Q: The target is a probable nicotinate-nucleotide adenylyltransferase from the Parcubacteria group.

Target sequence: MPISQKKKKIIIYGGAFSPPHLGHATVAESAIRLFPCDELWLMPTANRRDKTIQAEKKHRLAMLTHMKNELFSELPLPVKISRIECDQKRLTTTYETLRQLKKHYPQYSFYLLIGSDIVGDIEKKWVCGKKLFKTAHFVISKRHPYPVPRKLPPQSTVLQKESRSLDFSSTFIRNLIKNGHSGVPYITPKVARYIKKHKLYR

Starting minibinder: GRRRRDRDRREREFDQMLLETYDYLMRMLRDSDISPTERRMAELMIRQMESDPYFPRVFRRHRGSGGGFSSSSFRRFFRR

Computed backbone of the complex, before any changes:
Amino acid sequence: MPISQKKKKIIIYGGAFSPPHLGHATVAESAIRLFPCDELWLMPTANRRDKTIQAEKKHRLAMLTHMKNELFSELPLPVKISRIECDQKRLTTTYETLRQLKKHYPQYSFYLLIGSDIVGDIEKKWVCGKKLFKTAHFVISKRHPYPVPRKLPPQSTVLQKESRSLDFSSTFIRNLIKNGHSGVPYITPKVARYIKKHKLYR
Amino acid sequence: GRRRRDRDRREREFDQMLLETYDYLMRMLRDSDISPTERRMAELMIRQMESDPYFPRVFRRHRGSGGGFSSSSFRRFFRR
């Protein structure tokens, strides 16, 4: 029975990543630099019921692999892509995913990386959000202009510097592509080529 | 028509976003706390902008008439 042992610390950065972009990369890099961790896992979500705005899993995984290799290959710790959410056959919540991770990796401590803009939504809008809020460890990235809420999860760490993220989203990039732009410079060259090759977001 | 006006508006919005993005990346490169990963990312994005055929047109519209495009002239345009 494990007792009071030092566990590996894993940052989980979840999202649709449709497409993965510079904003995701800057937040991930900032978290690695500012929060002591052993690994960072990019964790794409399962396909949403509203699939009109989200590329299929195989494409999101491929684009994430491209961005990871282009930007994170020389970091001092492993950056991995976890398929645990996107490979699920049924709908799961973040709370359920975290429970599965803790069961499969009892030697790891998991920290959910989230932006200051969404902290207030966890209890009110997320399925099982109250349980998640109370029990999960969070790493909170300050994202201008969104102030850090006064009420925080009891097991949270707020990063002391704002991330260097640009104020854009995957939705913005998808709209650029729909209107005939490549998405550059907001996505990496290989991600842009992948999107063009597979005619995504048209 | 409406289609032309909508296209023109989107083009102006995209041009403005490109200019703001370039300025931000240049400031990032001058930040003494920049990490090696952040530097590589910023340099990659700047190279993509400077090599894209569309970007010289954005630069010319904001500098006025005259002169050809160059990466050093472009960088000077966006200094603080």

A: Every structure and binding effect here is computed, not measured.

Q: In the binder, Met28 lies against the target's Arg164, Arg40 grazes Leu71 and Glu74, and Gln48 meets Val184 and Pro189 while hydrogen-bonding to the Ile187 backbone. Is Met28Phe + Arg40Tyr + Gln48Val tolerated without loss of predicted affinity?

A: No, predicted affinity is lost, so the starting design remains the template. Phe28 still meets Arg164, and Tyr40 only brushes Glu70 and Leu71. Val48 keeps the nonpolar contacts but has no side-chain group for the hydrogen bond, one possible cause among the three substitutions.

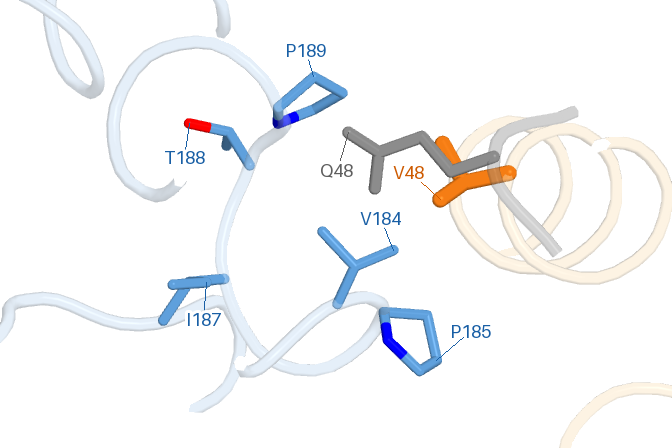
Gln48Val near the target's Val184, Ile187 and Pro189, with the old side chain gray, the new one orange and target residues blue. These views use one predicted model apiece and draw its polar contacts as dashes; the description keeps to bonds found in a majority of the models.

Q: The binder's Leu18 rests on the target's Pro185, Asp33 pairs with Lys161, and Glu38 forms salt bridges with Arg33 and Arg164 beside the like-charged Glu29. Assume Leu18Val + Asp33Asn + Glu38Gln is introduced. Is binding predicted to drop?

A: Yes, it is predicted to drop. Val18 loses Pro185, Asn33 disengages, and Gln38 keeps only Glu29. Losing the salt bridges may outweigh any relief from repulsion, though the shorter residue at 18 could also contribute.

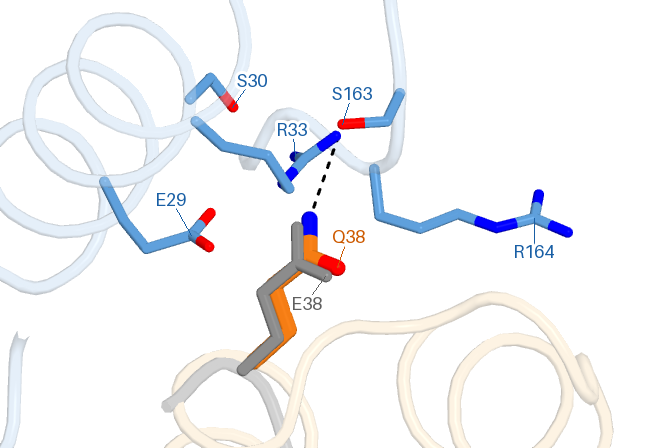
Glu38Gln with the target's Glu29, Arg33 and Arg164.

Q: On the binder's second helix, Arg40 skims the target's Leu71 and Glu74, Met45 touches Leu22, Pro185 and Thr188, and Met49 touches Pro185. Does the Arg40Gln + Met45Ser + Met49Phe variant outperform the template in predicted binding?

A: No, it underperforms badly. No reliable bound arrangement emerges, so its contacts cannot be read. Tiny Ser45 might leave a gap, or rigid Phe49 might crowd Pro185, but both are guesses.

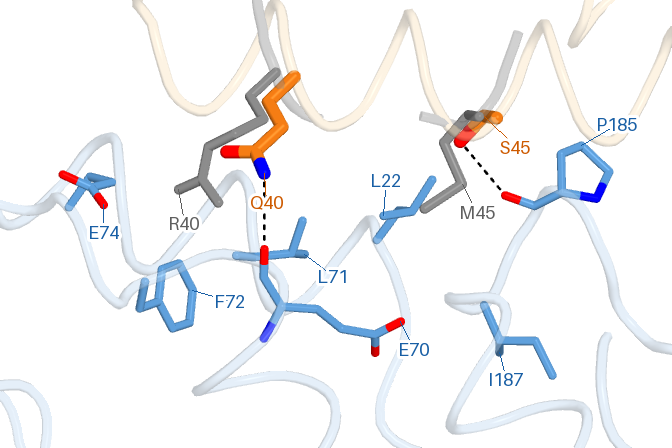
Met45Ser and Arg40Gln near the target's Leu22, Leu71, Glu74 and Pro185.

Q: Tyr24, on the binder's first helix, lies against the target's Arg164 and Leu166 and hydrogen-bonds to the Arg164 backbone. Explain briefly how Tyr24Leu changes predicted binding.

A: It leaves predicted binding about as is, and the template keeps Tyr24. Leucine retains only the Leu166 contact, which suggests that the tyrosine's hydrogen bond adds little.

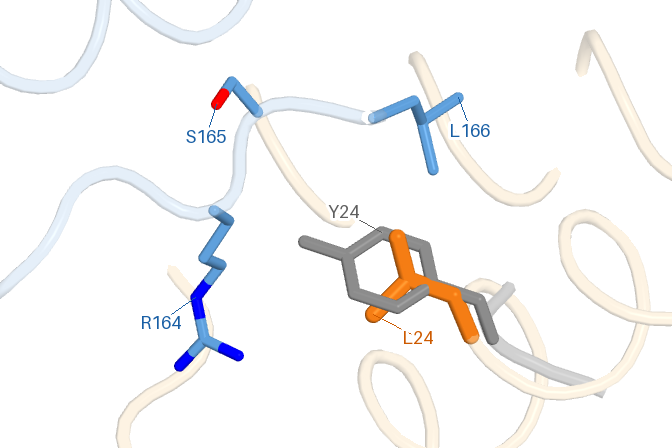
Tyr24Leu beside the target's Arg164 and Leu166.

Q: The binder's Thr37 touches the target's Glu29 and Phe72, Arg40 sits loosely by Leu71 and Glu74, and Gln48 bonds to the Ile187 backbone. Is Thr37Ile + Arg40Gln + Gln48Glu expected to be tolerated without loss of affinity?

A: No, affinity is expected to fall. Ile37 trades Phe72 for Leu75, and Gln40 bonds to the Glu70 backbone. Glu48 loses its hydrogen bond and puts a charge against nonpolar Val184 and Pro189. That could be costly, as could removing a positive charge near Glu74.

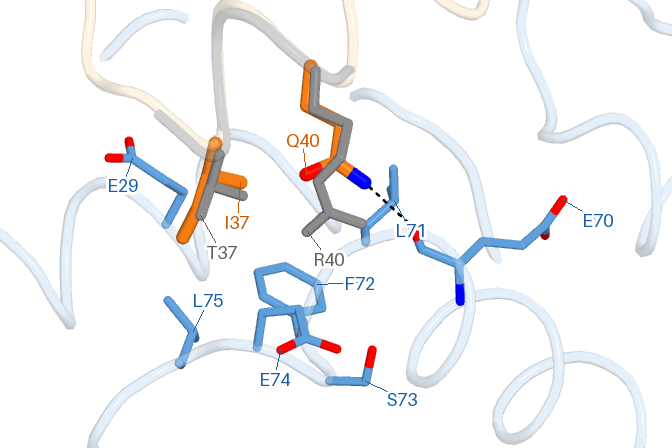
Thr37Ile and Arg40Gln with the target's Glu29, Glu70, Phe72 and Leu75.

Q: The binder's Met45 sits against the target's Leu22, Pro185 and Thr188. Assuming Met45Gln is introduced, is binding predicted to drop?

A: No, it is predicted to rise, and this variant becomes the template. Gln45 gives up Thr188 but still touches Leu22 and Pro185, and it adds a hydrogen bond to the Pro185 backbone. Glutamine has roughly methionine's reach, so it probably fills the same space while satisfying a backbone carbonyl.

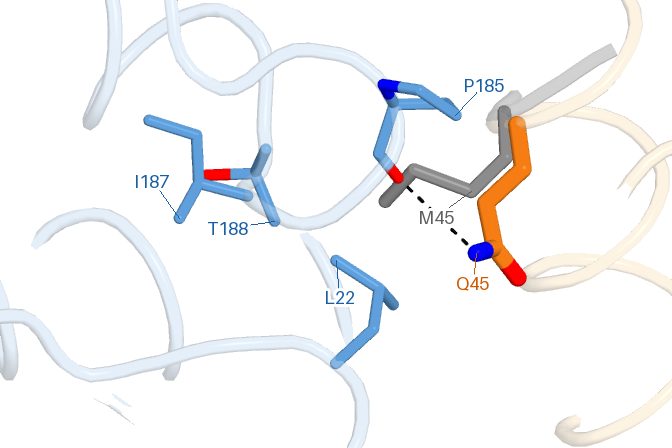
Met45Gln among the target's Leu22, Pro185 and Thr188.

Q: Pro36, at the start of the binder's second helix, has no lasting contact with the target. Does Pro36Arg outperform the template in the predictions?

A: No, they perform alike, and Pro36 stays. Arg36 only grazes the target's Glu74, apparently too loosely for the opposite charges to matter.

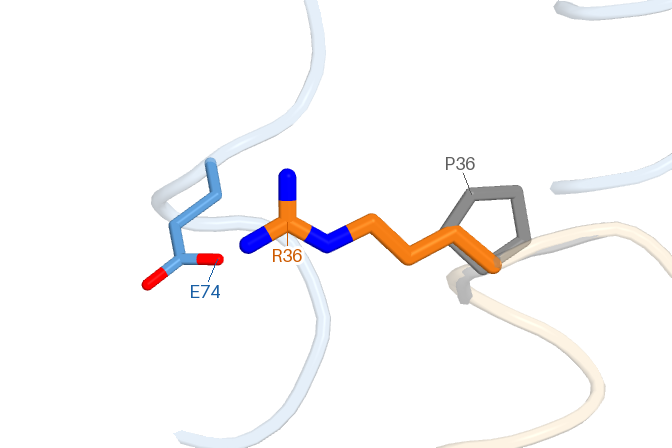
Pro36Arg near the target's Glu74.

Q: In the current template, the binder's Arg40 leans on the target's Leu71 and hydrogen-bonds to the backbones of Glu70 and Leu71. How does Arg40Ala change modelled binding?

A: It erodes modelled binding severely. Alanine no longer engages the target. Arginine's length and hydrogen-bond donors probably anchor the helix to the carbonyls of this acidic stretch, which a methyl group cannot do.

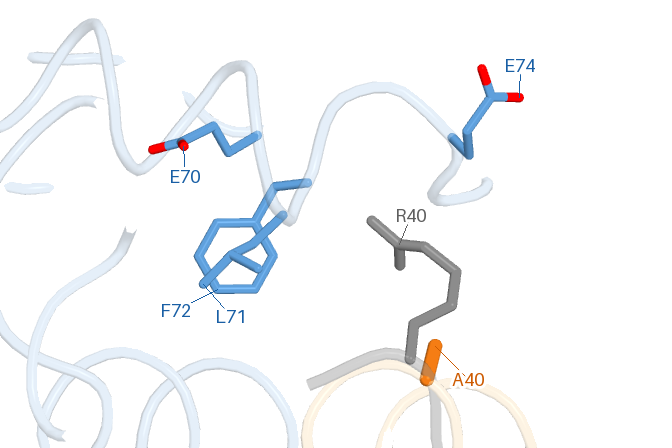
Arg40Ala opposite the target's Glu70, Leu71 and Glu74.

Q: The binder's Leu44 touches the target's Pro189, Met49 touches Pro185, and Phe69, in the fourth helix, makes no persistent contact. Is Leu44Met + Met49Ile + Phe69Trp tolerated without loss of predicted affinity?

A: Yes, predicted affinity even improves, and all three substitutions enter the template. Met44 reaches Leu22, Leu71 and Thr188 as well as Pro189, Ile49 keeps Pro185, and Trp69 stays off the interface. On the first helix, Arg10 and Glu11 gain hydrogen bonds to the target's Asn179 and His181, and Phe14 gains Phe172, while Thr21 loses its bond to Tyr186. Flexible methionine filling a largely nonpolar patch is a plausible reason, but its effect is not isolated.

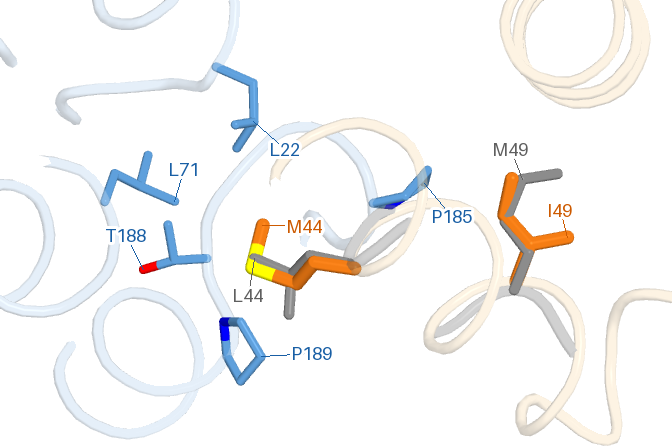
Leu44Met and Met49Ile with the target's Leu22, Leu71, Pro185, Thr188 and Pro189.

Q: The binder's Pro36 is free of the target, Gln48 now rests against Val184, Pro185 and Pro189, and the loop residue Asp52 brushes Val184. Assume Pro36Arg + Gln48Leu + Asp52Tyr is introduced. Is binding predicted to drop?

A: Yes, a drop is predicted. Leu48 keeps the same neighbours and Tyr52 bonds to the Val184 backbone, but Arg36 lands beside the target's like-charged Arg33. The binder's Glu11 also loses His181, and Phe14 loses Phe172 and Asn179. Repulsion or a shifted first helix could be responsible.

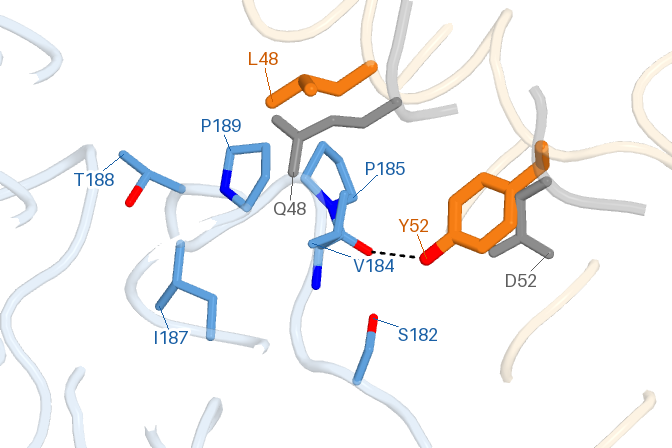
Gln48Leu and Asp52Tyr by the target's Val184, Pro185 and Pro189.

Q: Thr21, on the binder's first helix, fits against the target's Leu166 and Tyr186. Is Thr21Leu predicted to outperform the template?

A: No, it is predicted to underperform by a wide margin. Leu21 keeps both neighbours and adds Pro185, yet contacts shift along the second helix, where Met44 loses the target's Leu71. The larger side chain may not fit without displacing the binder, so an added contact need not help.

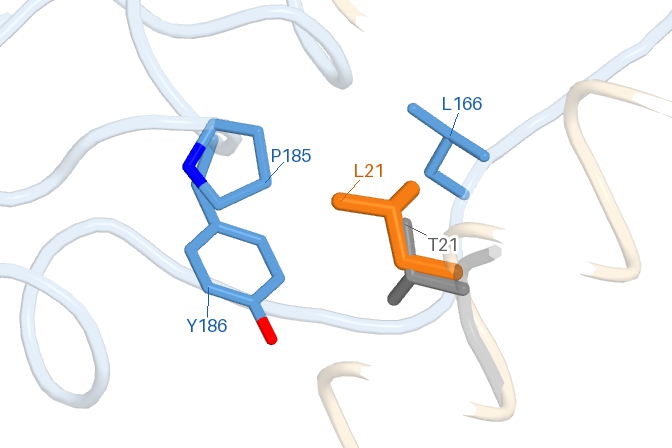
Thr21Leu against the target's Leu166, Pro185 and Tyr186.

Q: The binder's Thr37 meets the target's Glu29 and Leu75, Gln48 meets Val184, Pro185 and Pro189, and Val58, in the third helix, has no regular partner on the target. Explain briefly how Thr37Val + Gln48Leu + Val58Leu changes computed binding.

A: It erodes computed binding sharply. Val37 loses Leu75, Leu48 keeps its neighbours, and Leu58 remains off the interface. The binder's Phe14 loses Phe172 and Asn179, and the Leu18 backbone loses its hydrogen bond to Tyr186. The first helix may be less well seated, but the local contacts hardly explain so large a loss.

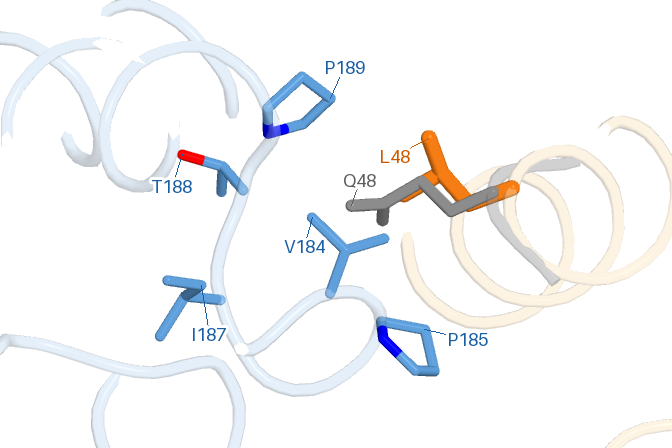
Gln48Leu beside the target's Val184, Pro185 and Pro189.

Q: The binder's Glu38 bridges to the target's Arg33 and Arg164 while lying close to Glu29. Is Glu38Ser tolerated without loss of predicted affinity?

A: No, predicted affinity is lost. Ser38 hydrogen-bonds to Glu29, but its salt bridges vanish, as does the one between the binder's Asp31 and Arg164. Together with the earlier Gln38 variant, this suggests that pairing with the arginines is worth having an acidic neighbour.

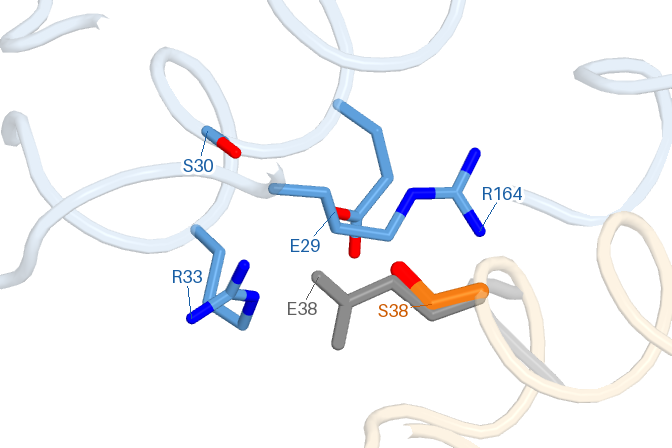
Glu38Ser among the target's Glu29, Arg33 and Arg164.

Q: The binder's Asp52 makes only glancing contact with the target's Val184. Assume Asp52Glu is introduced. Is binding predicted to drop?

A: Yes, it is predicted to drop. Glu52 touches Val184 just as lightly, so its own contacts do not explain this. As in the Tyr52 variant, Thr21 regains its bond to the target's Tyr186 while Glu11 and Phe14 lose contacts. Aspartate may help shape the binder's loop and so position the first helix.

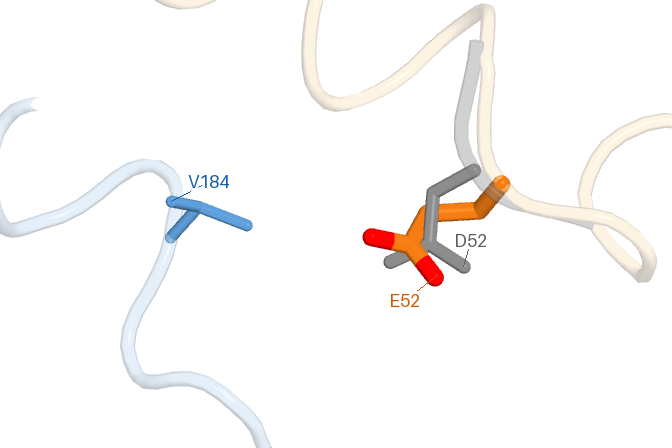
Asp52Glu near the target's Val184.

Q: The binder's Leu18 touches the target's Pro185 and bonds through its backbone to Tyr186, Tyr24 engages Arg164 and Leu166, and Phe59 has no settled contact. Does Leu18Met + Tyr24Leu + Phe59Tyr outperform the template in predicted binding?

A: No, it underperforms. Met18 keeps the backbone bond but loses Pro185, Leu24 keeps only Leu166, and Tyr59 stays clear of the target. Met44 also loses the target's Leu22. Tyr24Leu alone was neutral in an earlier template, so suspicion leans toward the other two substitutions or the combination.

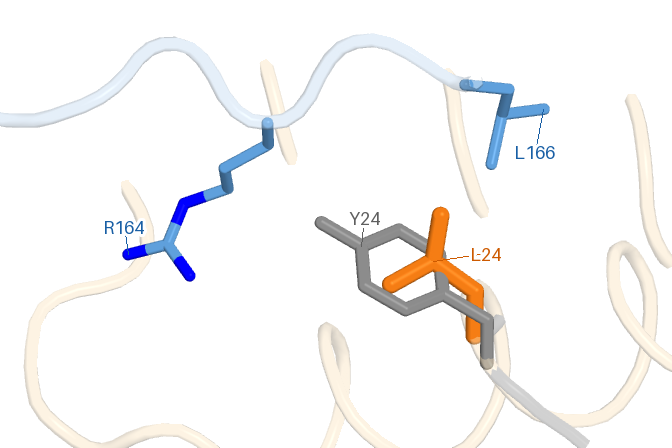
Tyr24Leu with the target's Arg164 and Leu166.

Q: Which design is best overall?

A: It is the template carrying Leu44Met + Met45Gln + Met49Ile + Phe69Trp, predicted to bind far better than the starting design, with a confidently modelled interface.

Final sequence: GRRRRDRDRREREFDQMLLETYDYLMRMLRDSDISPTERRMAEMQIRQIESDPYFPRVFRRHRGSGGGWSSSSFRRFFRR

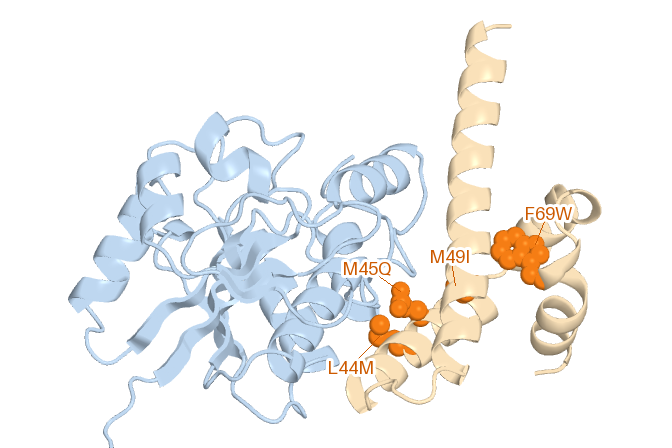
The whole final complex, with the target pale blue, the binder pale orange and side chains that differ from the start as orange spheres.

Q: What does this target want from a binder?

A: The predictions favor two helices around the target's Pro185 and Tyr186. On the binder's first helix, Phe14 lies among the target's Phe172, Leu176 and His181, Leu18 covers Pro185, and position 21 suits compact threonine. Position 24 accepts tyrosine or leucine.

On the second helix, they favor an acid at 38 for the target's Arg33 and Arg164, arginine at 40 for the Glu70 and Leu71 backbone, and glutamine at 45 for the Pro185 backbone. Methionines at 41 and 44 cover the target's Leu22 and Leu71, and Ile49 meets Pro185, though none of these was tested alone.

They disfavor enlarging Thr21, truncating Arg40, neutralizing Glu38 and replacing Asp52. Every variant replacing Gln48 also fares worse, although always alongside other substitutions.